# Shaping an antibody Fv against a bacterial lysozyme

The target is a lysozyme from Pseudomonadota, possibly a single domain of the protein. Its site combines helices and loops, offering both side chains and exposed backbone.

Target sequence: MAERSVLRNIHINLTRNQFSALVSFTFNVGGAALQRSTLRMKINNHEHSRVSSEFMRWIYGGGHKLPGLIRRRHAEALLYSQDG

Starting Fv: VH: DVQLQESGPSLVKPSQTLSLTCSVTGDSGVTYTYSWIRKFPGNRLEYMGFVRGSFYEGYNPSLKSRISITRDTSKNQYYLDLNSVTTEDTATYYCANNSGEYWGQGTLVTVSA VL: DIVLTQSPATLSVTPGNSVSLSCRASQSVGNDLHWYQQKSHESPRLLIKYVSNSVSGIPSRFSGSGSGTDFTLSINSVETEDFGMYFCQQTFSEPWTFGGGTKLEIK

The two are predicted to dock like this:
């Protein structure tokens, strides 16, 4: 379950939008990927300004950049950065 | 500045429930999440757990179903209940934020007949 | 559970000398390794987070290094206020665990 995985792996309080963005990410890539990610480390260290670029590292499938993943990560990064 | 303070009894009899309170001041935006840690005689630290939202608990499996951590957001307090205590539960109990930047002063709880 | 083994258990040092404290994990913890100091009758104090990141208010003589399973806390030019217990902690996998500690004492 993506929500439980986010709550387990992220140790700071998140806004509703930040939580939703991470749930979308985790649903797509899996909890194990979230756990080992630099994205998780930066969020837990309050480095919110670095989060957008960390999302954009997760755009590959089969060794290729996938346009669908690029769009999804960009939308997740935008949602994470919005107020609320 | 965030400040934490543990409160509760210093002596608990075996088989009873140990109940402690962590009072948090200075976190008006509710920036942090909070957890309980205990230090046994002999300097061994044990992470006990935290709660986040109404459906996730990050409890140490060694404490299994004996532990309950709850929160009162109106008072900005976190509560630890540890059931069925034994002398092995004698320790100094701390609350801290999950990233470890802020700690309470600790409260020694002795479990003794 | 991930076991963190700290060595040595006790380290005696003359103030002014530099020391290194070891923490080894039973399996990789990535970069989720943190260092605490605890003096007698005080609460733990966070010194270094995520292996090597500085913490506000901590003297620059404290530094951390390592990766994966092997980690080191270095104290450059130990001061008398530095004597006490030092613990490593991993927050990679639940349950979060602490090492057994290293006691730093005056020689």
């Amino acid at each position: 379950m993506a929500e439980r995985s986010v709550l387990r792996n992220i140790h700071i309080n998140l806004t509703r939008n930040q939580f939703s963005a991470l749930v979308s990410f985790t649903f797509n890539v899996g909890g194990a990927a979230l756990q080992r990610s630099t994205l998780r480390m930066k969020i837990n260290n309050h480095e919110h300004s670095r989060v957008s670029s960390e999302f954009m590292r997760w755009i590959y499938g089969g060794g290729h950049k996938l346009p669908g993943l690029i769009r999804r990560r960009h939308a997740e990064a935008l949602l994470y950065s919005q107020d609320g | 500045d965030v400040q934490l303070q543990e409160s509760g009894p210093s002596l608990v009899k075996p088989s009873q429930t140990l109940s402690l309170t962590c009072s948090v001041t200075g976190d008006s935006g509710v920036t942090y999440t909070y957890s309980w840690i205990r230090k046994f005689p002999g300097n061994r630290l044990e992470y006990m757990g935290f709660v986040r939202g109404s459906f996730y608990e990050g409890y140490n499996p060694s404490l299994k179903s004996r532990i309950s951590i709850t929160r009162d957001t109106s008072k900005n307090q976190y509560y630890l209940d540890l059931n069925s205590v034994t002398t092995e539960d004698t320790a100094t109990y701390y609350c801290a934020n999950n990233s470890g930047e802020y700690w309470g002063q600790g409260t020694l709880v002795t479990v003794s007949a | 559970d991930i076991v963190l083994t700290q060595s040595p258990a006790t380290l005696s040092v003359t103030p002014g000398n530099s020391v290194s404290l070891s923490c080894r994990a039973s399996q990789s913890v990535g970069n989720d390794l943190h260092w605490y100091q605890q003096k007698s009758h005080e609460s733990p104090r966070l010194l270094i987070k995520y292996v090597s990141n500085s913490v506000s208010g901590i003297p620059s003589r404290f530094s951390g290094s390592g990766s994966g399973t092997d980690f080191t806390l270095s104290i450059n030019s130990v001061e008398t206020e530095d004597f006490g217990m030092y613990f490593c902690q991993q927050t990679f996998s639940e349950p979060w665990t602490f090492g057994g500690g290293t006691k730093l004492e005056i020689k």

All structures and outcomes here are computed predictions, and real binding may differ. Numbering runs sequentially along each chain rather than following an antibody scheme. Binder residues are marked VH or VL; unmarked residues are the target's.

At the start, VH mainly meets the stretch from Leu7 to Asn13, while VL reaches Arg8, His11, Gln35, Arg40, Met41 and Asn45. Each mutant is made from, and compared with, the incumbent, the best design so far.

## Around His11 and the neighboring backbone

If the binder carried VH N98G+S99G + VL W96F, would its binding get stronger?

Result: No, it is predicted to weaken sharply. In the incumbent, VL Trp96 rests against His11, VH Asn98 grazes it, and VH Ser99 makes no lasting contact. The mutant has no reliable pose, so the cause is uncertain.

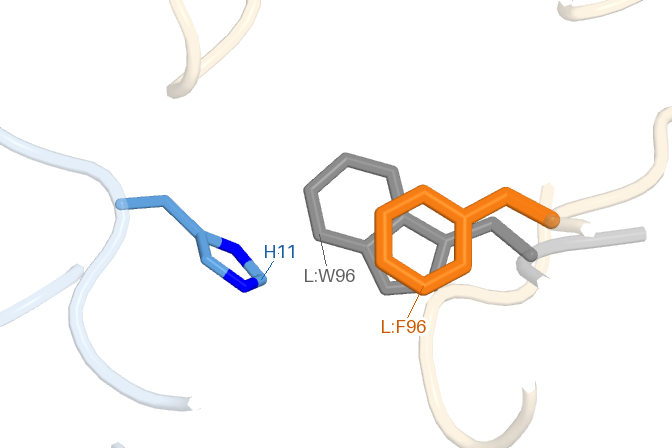
VL W96F beside His11, with the old side chain gray, the new one orange and target residues blue. Here and below, any dashes link polar atoms that lie close in one sampled model; the text follows the consensus of the predictions, so the two can differ.

Suppose VH T31V+R52Q + VL Y50V were introduced. What would happen to binding?

Result: It would probably weaken greatly, with no dependable pose predicted. VH Thr31 has only marginal contacts, but VH Arg52 lies against Leu7 and hydrogen-bonds to the Ile10 and Ile12 backbone, while VL Tyr50 covers Met41 and Asn45. Shorter replacements may fail to reach these partners.

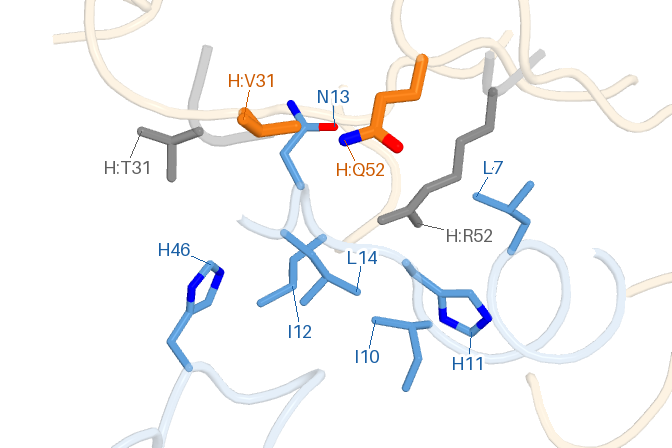
VH R52Q+T31V laid onto the incumbent's pose, near Leu7, Ile10, Ile12 and Asn13.

Briefly: VH S99G + VL W96F and binding?

Result: The pair severely impairs predicted binding. The pose becomes uncertain even with VH Asn98 retained. Phenylalanine may cover His11 less well than tryptophan, or glycine may loosen CDR-H3.

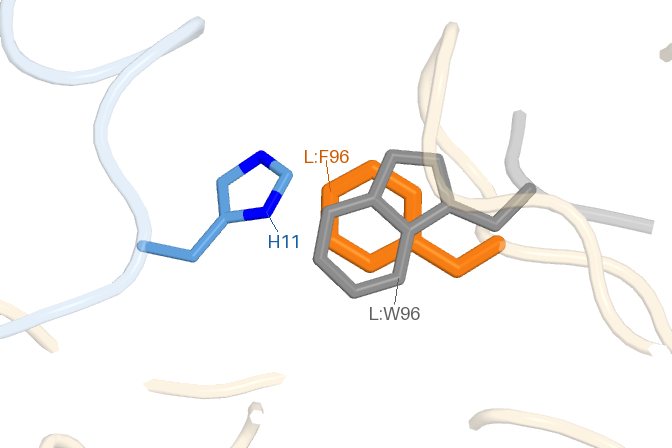
VL W96F next to His11.

Does VL T91V+S93G+W96R hurt or help binding?

Result: It hurts badly in the prediction, leaving no settled pose. VL Thr91 and Ser93 only skim the target, so suspicion falls on replacing the aromatic ring against His11 with a flexible, charged arginine, though that mutation is not isolated.

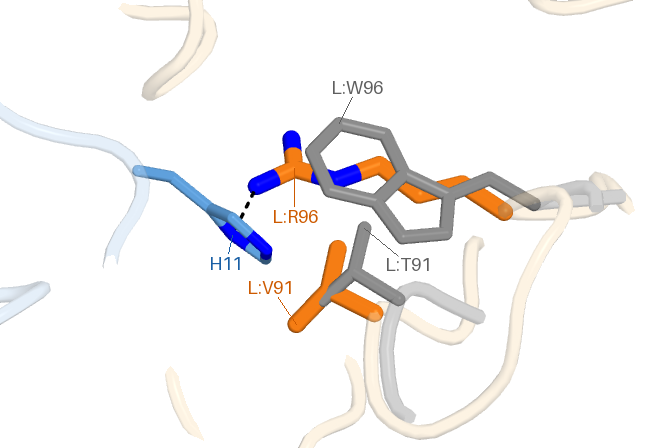
VL T91V+W96R around His11.

Does VH V30S+R52W make the binder bind better?

Result: No, it is predicted to bind far worse and cannot be placed reliably. VH Val30 bonds to Asn13 through its backbone, which serine could also do. Rigid tryptophan seems less able to reproduce the hydrogen bonds of VH Arg52.

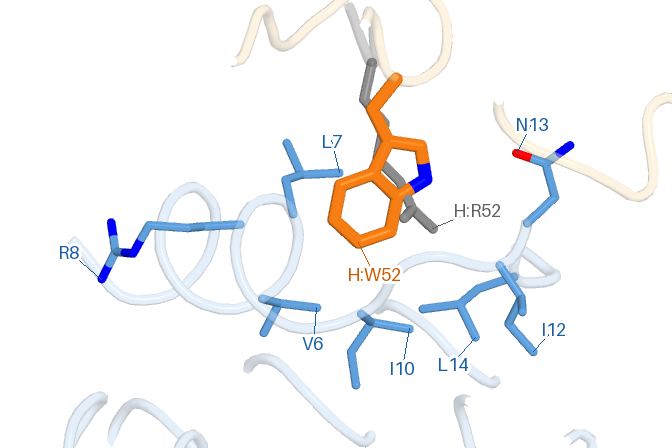
VH R52W laid onto the incumbent's pose, near Leu7, Ile10 and Ile12.

## Contacts at Gln35, Leu7 and Met41

If the binder carried VH V30I + VL F92W+S93T, would its binding get stronger?

Result: No, predicted binding stays about the same, and the incumbent remains. The backbone bonds from VH position 30 to Asn13 and VL position 92 to Gln35 survive the new side chains. VL Trp92 adds contact with Arg36, while VL Thr93 loses a faint touch on Gln35 and VL Tyr50 stops pressing on Asn45.

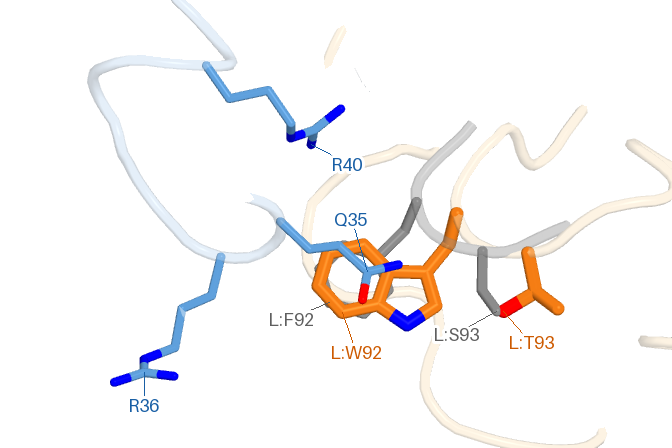
VL F92W+S93T with Gln35, Arg36 and Arg40.

Suppose VH F50E+F55S were introduced. What would happen?

Result: Little change is expected, and neither mutation is kept. VH position 50 makes no stable contact either way. VH Ser55 gives up most of the phenylalanine's packing against Leu7, suggesting that this contact is dispensable.

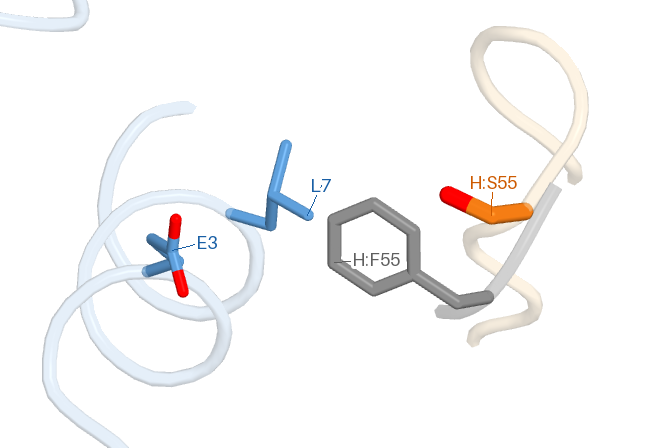
VH F55S near Glu3 and Leu7.

Briefly: VH R52S + VL Y50T and binding?

Result: The pair greatly impairs modelled binding, and no clear pose emerges. Both replacements can form hydrogen bonds, but serine lacks arginine's reach toward the target backbone, and threonine has no ring to lay over Met41.

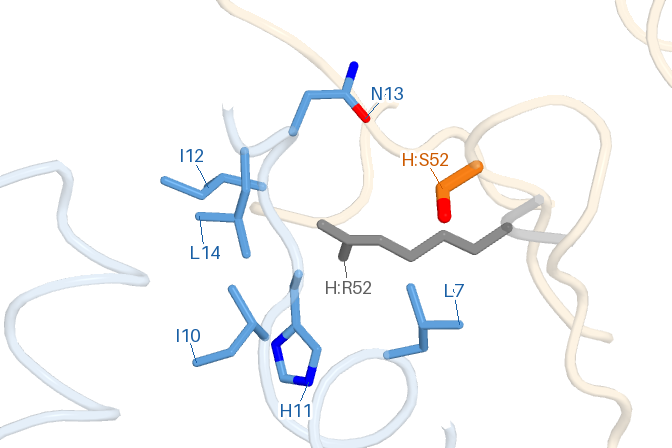
VH R52S laid onto the incumbent's pose, beside Leu7 and Ile10 through Leu14.

Does VH R52I + VL Y50V hurt or help?

Result: It hurts predicted binding heavily, again without a trustworthy pose. Hydrophobic replacements apparently cannot stand in for arginine's hydrogen bonds and tyrosine's broad face. Neither position changes alone, so their shares are unknown.

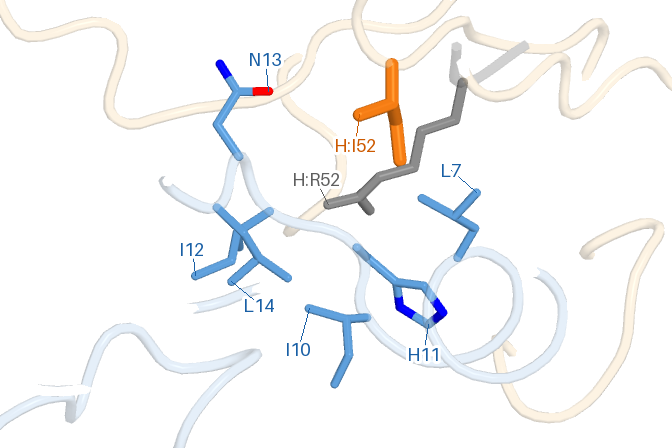
VH R52I beside Leu7 and Ile10 through Leu14.

## The stretch from Arg4 to Thr15

Does VH T33F+N98G + VL E94D make the binder bind better?

Result: Yes, predicted binding rises greatly, and this mutant becomes the incumbent. VH Phe33 trades threonine's bond to the His11 backbone for packing against that residue, which VH Gly98 still only grazes. VL Asp94 forms a salt bridge with Arg8, where glutamate simply lay alongside it.

The pose shifts too. VH Asp27 and Ser28 gain hydrogen bonds to Asn13, VH Arg52 releases Leu7 and Ile10, and VL Lys49 loses its bond to Asn45. An aromatic partner plausibly suits the His11 ring, but the gain belongs to the combination.

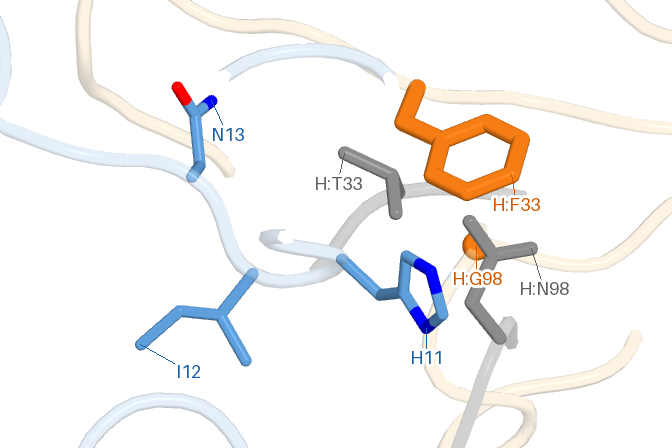
VH T33F+N98G with His11, Ile12 and Asn13.

If the binder carried VH G29Q+Y56W + VL N31L, would its binding get stronger?

Result: No, it is expected to weaken sharply. Yet each new side chain adds contact: VH Gln29 with Asn13, Leu14 and Thr15, VH Trp56 with Arg8, and VL Leu31 with Met41. Meanwhile, VH Ser28 and Val30 lose their backbone bonds to Asn13, so the fit of CDR-H1 may matter more than added packing.

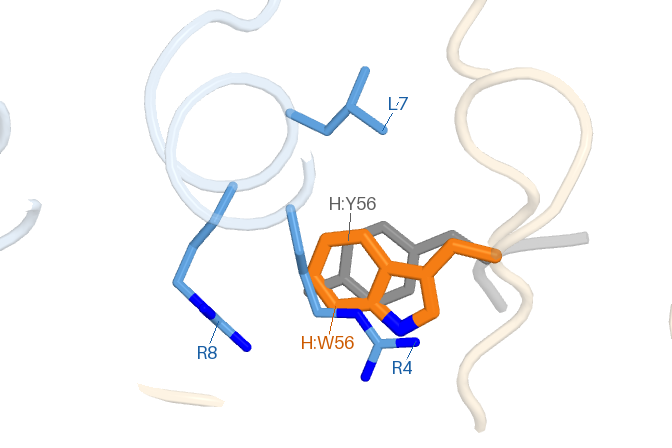
VH Y56W with Arg4, Leu7 and Arg8.

Suppose VH D27S+Y56S were introduced. What would happen?

Result: Binding is predicted to weaken. VH Ser27 loses aspartate's hydrogen bond to Asn13, and VH Ser56 loses tyrosine's packing against Arg4 and Leu7, although VH Phe55 picks up those partners. VH Val30 and Thr31 also lose bonds to Asn13, and VH Arg52 approaches Arg8, where like charges may repel.

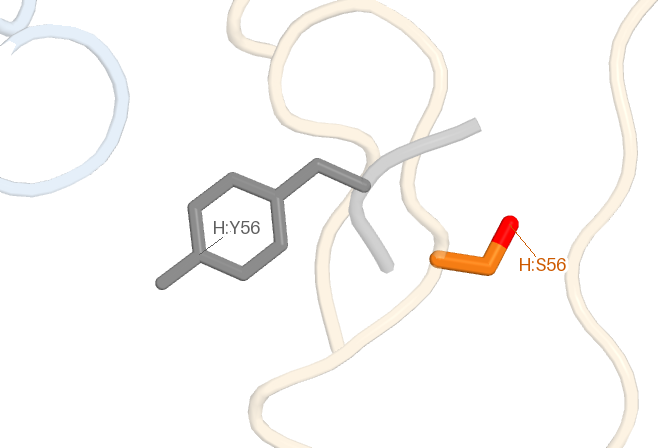
VH Y56S, with the old binder laid onto the new pose and no target residue close enough to draw.

## The VH loops and VL contacts, from Leu7 to His46

Briefly: VH S99G + VL S54L and binding?

Result: Essentially no predicted effect, so the incumbent stays. VH Ser99 now lies against His11 and bonds to it backbone to backbone, whereas glycine only brushes it. VL Leu54 loses a faint contact with Asn45, and VH Glu101 stops packing against His46. This tolerance hints that VL W96F drives the earlier loss with VH S99G, though the pose has since changed.

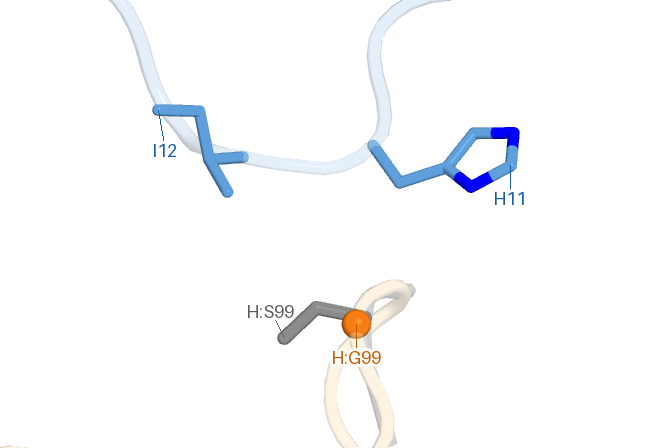
VH S99G beside His11 and Ile12.

Does VH Y32H+S99G + VL D32T hurt or help?

Result: It hurts predicted binding severely. VH His32 gains a hydrogen bond to Asn13, but VL Thr32 cannot keep aspartate's salt bridge with Arg40, and VH Val30 leaves Phe19. Because the previous mutant tolerates VH S99G, the missing charge pair is a plausible cause.

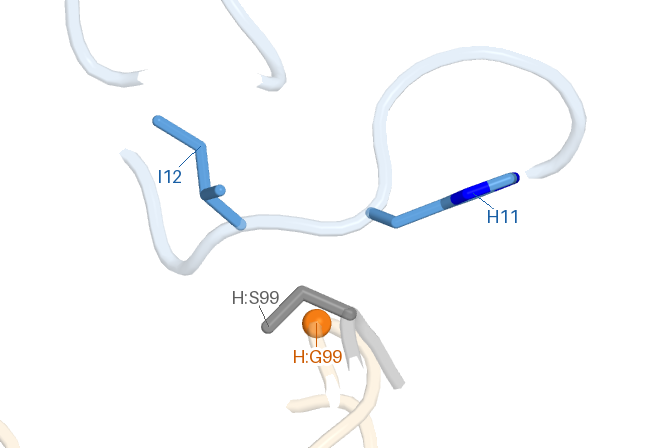
VH S99G with His11 and Ile12.

Does VH F33G + VL D32N make the binder bind better?

Result: No, it is predicted to bind worse. Glycine removes the ring against His11, and asparagine, shaped like aspartate but neutral, loses the Arg40 salt bridge. VH Val30 also slips from Asn13 and Phe19. Regained contacts with Leu7 and Asn45 apparently do not compensate.

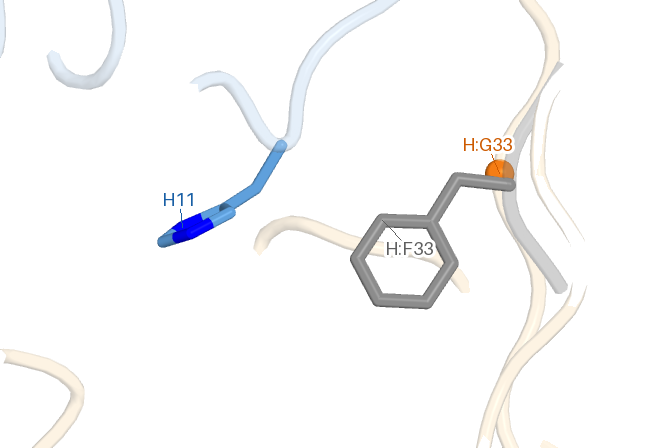
VH F33G beside His11.

If the binder carried VH Y32W+E101H, would its binding get stronger?

Result: Yes, it is predicted to strengthen, and both mutations join the incumbent. Where tyrosine hardly reaches Asn13, VH Trp32 lies against it and bonds to it through the backbone. VH His101 exchanges glutamate's hydrogen bond to His46 for one to Asn45 and nestles against both.

Nearby, VL Ser54 gains a backbone bond to Asn45, VL Tyr50 meets Arg40, and VL Lys49 swaps a bond to Asn44 for packing. VH Tyr56 withdraws from Arg4 and Leu7. A closer fit around the asparagines may explain the pair's gain.

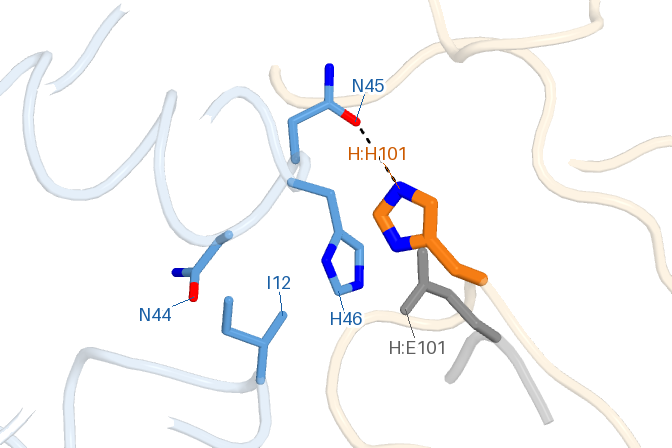
VH E101H with Ile12, Asn44, Asn45 and His46.

Suppose VH G29A+Y56R+G98I were introduced. What would happen?

Result: Binding is expected to weaken greatly, with no credible pose. All three original residues touch the target only lightly, so contacts do not explain the loss. The glycines may allow necessary loop shapes, or the new arginine may repel Arg8.

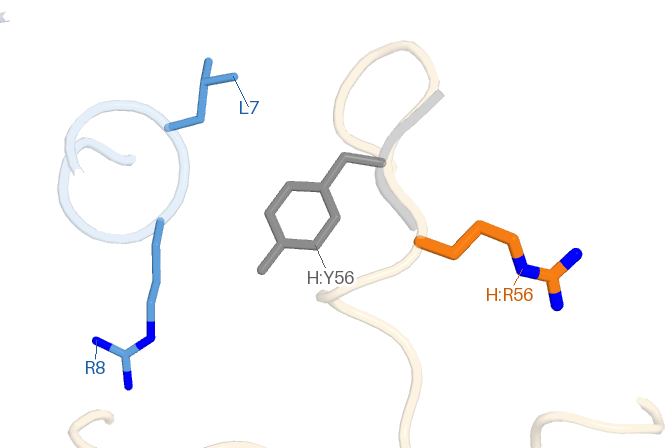
VH Y56R near Leu7 and Arg8.

## The whole interface

The best design carries VH Y32W+T33F+N98G+E101H + VL E94D. It has a confidently modelled interface and is predicted to bind far better than the starting Fv.

Final Fv: VH: DVQLQESGPSLVKPSQTLSLTCSVTGDSGVTWFYSWIRKFPGNRLEYMGFVRGSFYEGYNPSLKSRISITRDTSKNQYYLDLNSVTTEDTATYYCANGSGHYWGQGTLVTVSA VL: DIVLTQSPATLSVTPGNSVSLSCRASQSVGNDLHWYQQKSHESPRLLIKYVSNSVSGIPSRFSGSGSGTDFTLSINSVETEDFGMYFCQQTFSDPWTFGGGTKLEIK

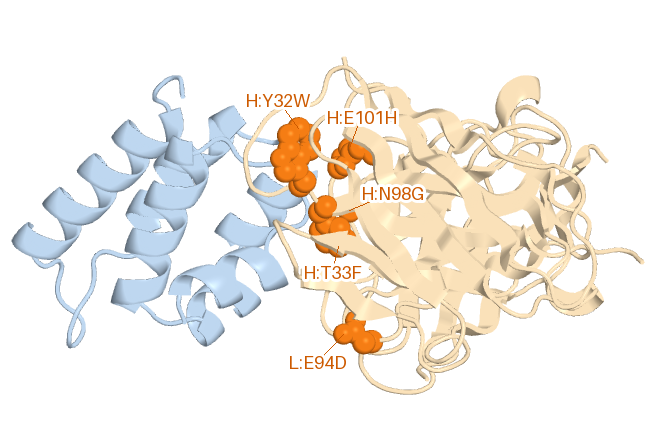
The final complex, with the target pale blue, the binder pale orange and side chains that differ from the start as orange spheres.

Because every mutant combines mutations, preferences at single positions are inferences. The predictions favor aromatic rings against His11, from VH Phe33 and VL Trp96, and a CDR-H1 that hydrogen-bonds to Asn13 through VH Asp27 and the backbone of VH Val30, Thr31 and Trp32. They also favor a long hydrogen-bond donor, VH Arg52, which now reaches the Leu7 backbone.

Across the site, they favor a negative charge, VL Asp32, opposite Arg40, the ring of VL Tyr50 over Arg40, Met41 and Asn44, and the polar ring of VH His101 beside Asn45 and His46. The role of VL Asp94 is less certain, since its Arg8 salt bridge is not among the final contacts.

VH positions 50 and 55 and VL positions 54 and 92 appear tolerant. The predictions argue against shrinking the central aromatics, replacing VH Arg52, neutralizing VL Asp32, enlarging VH Gly29 or Gly98, or adding packing at the expense of the hydrogen bonds to Asn13.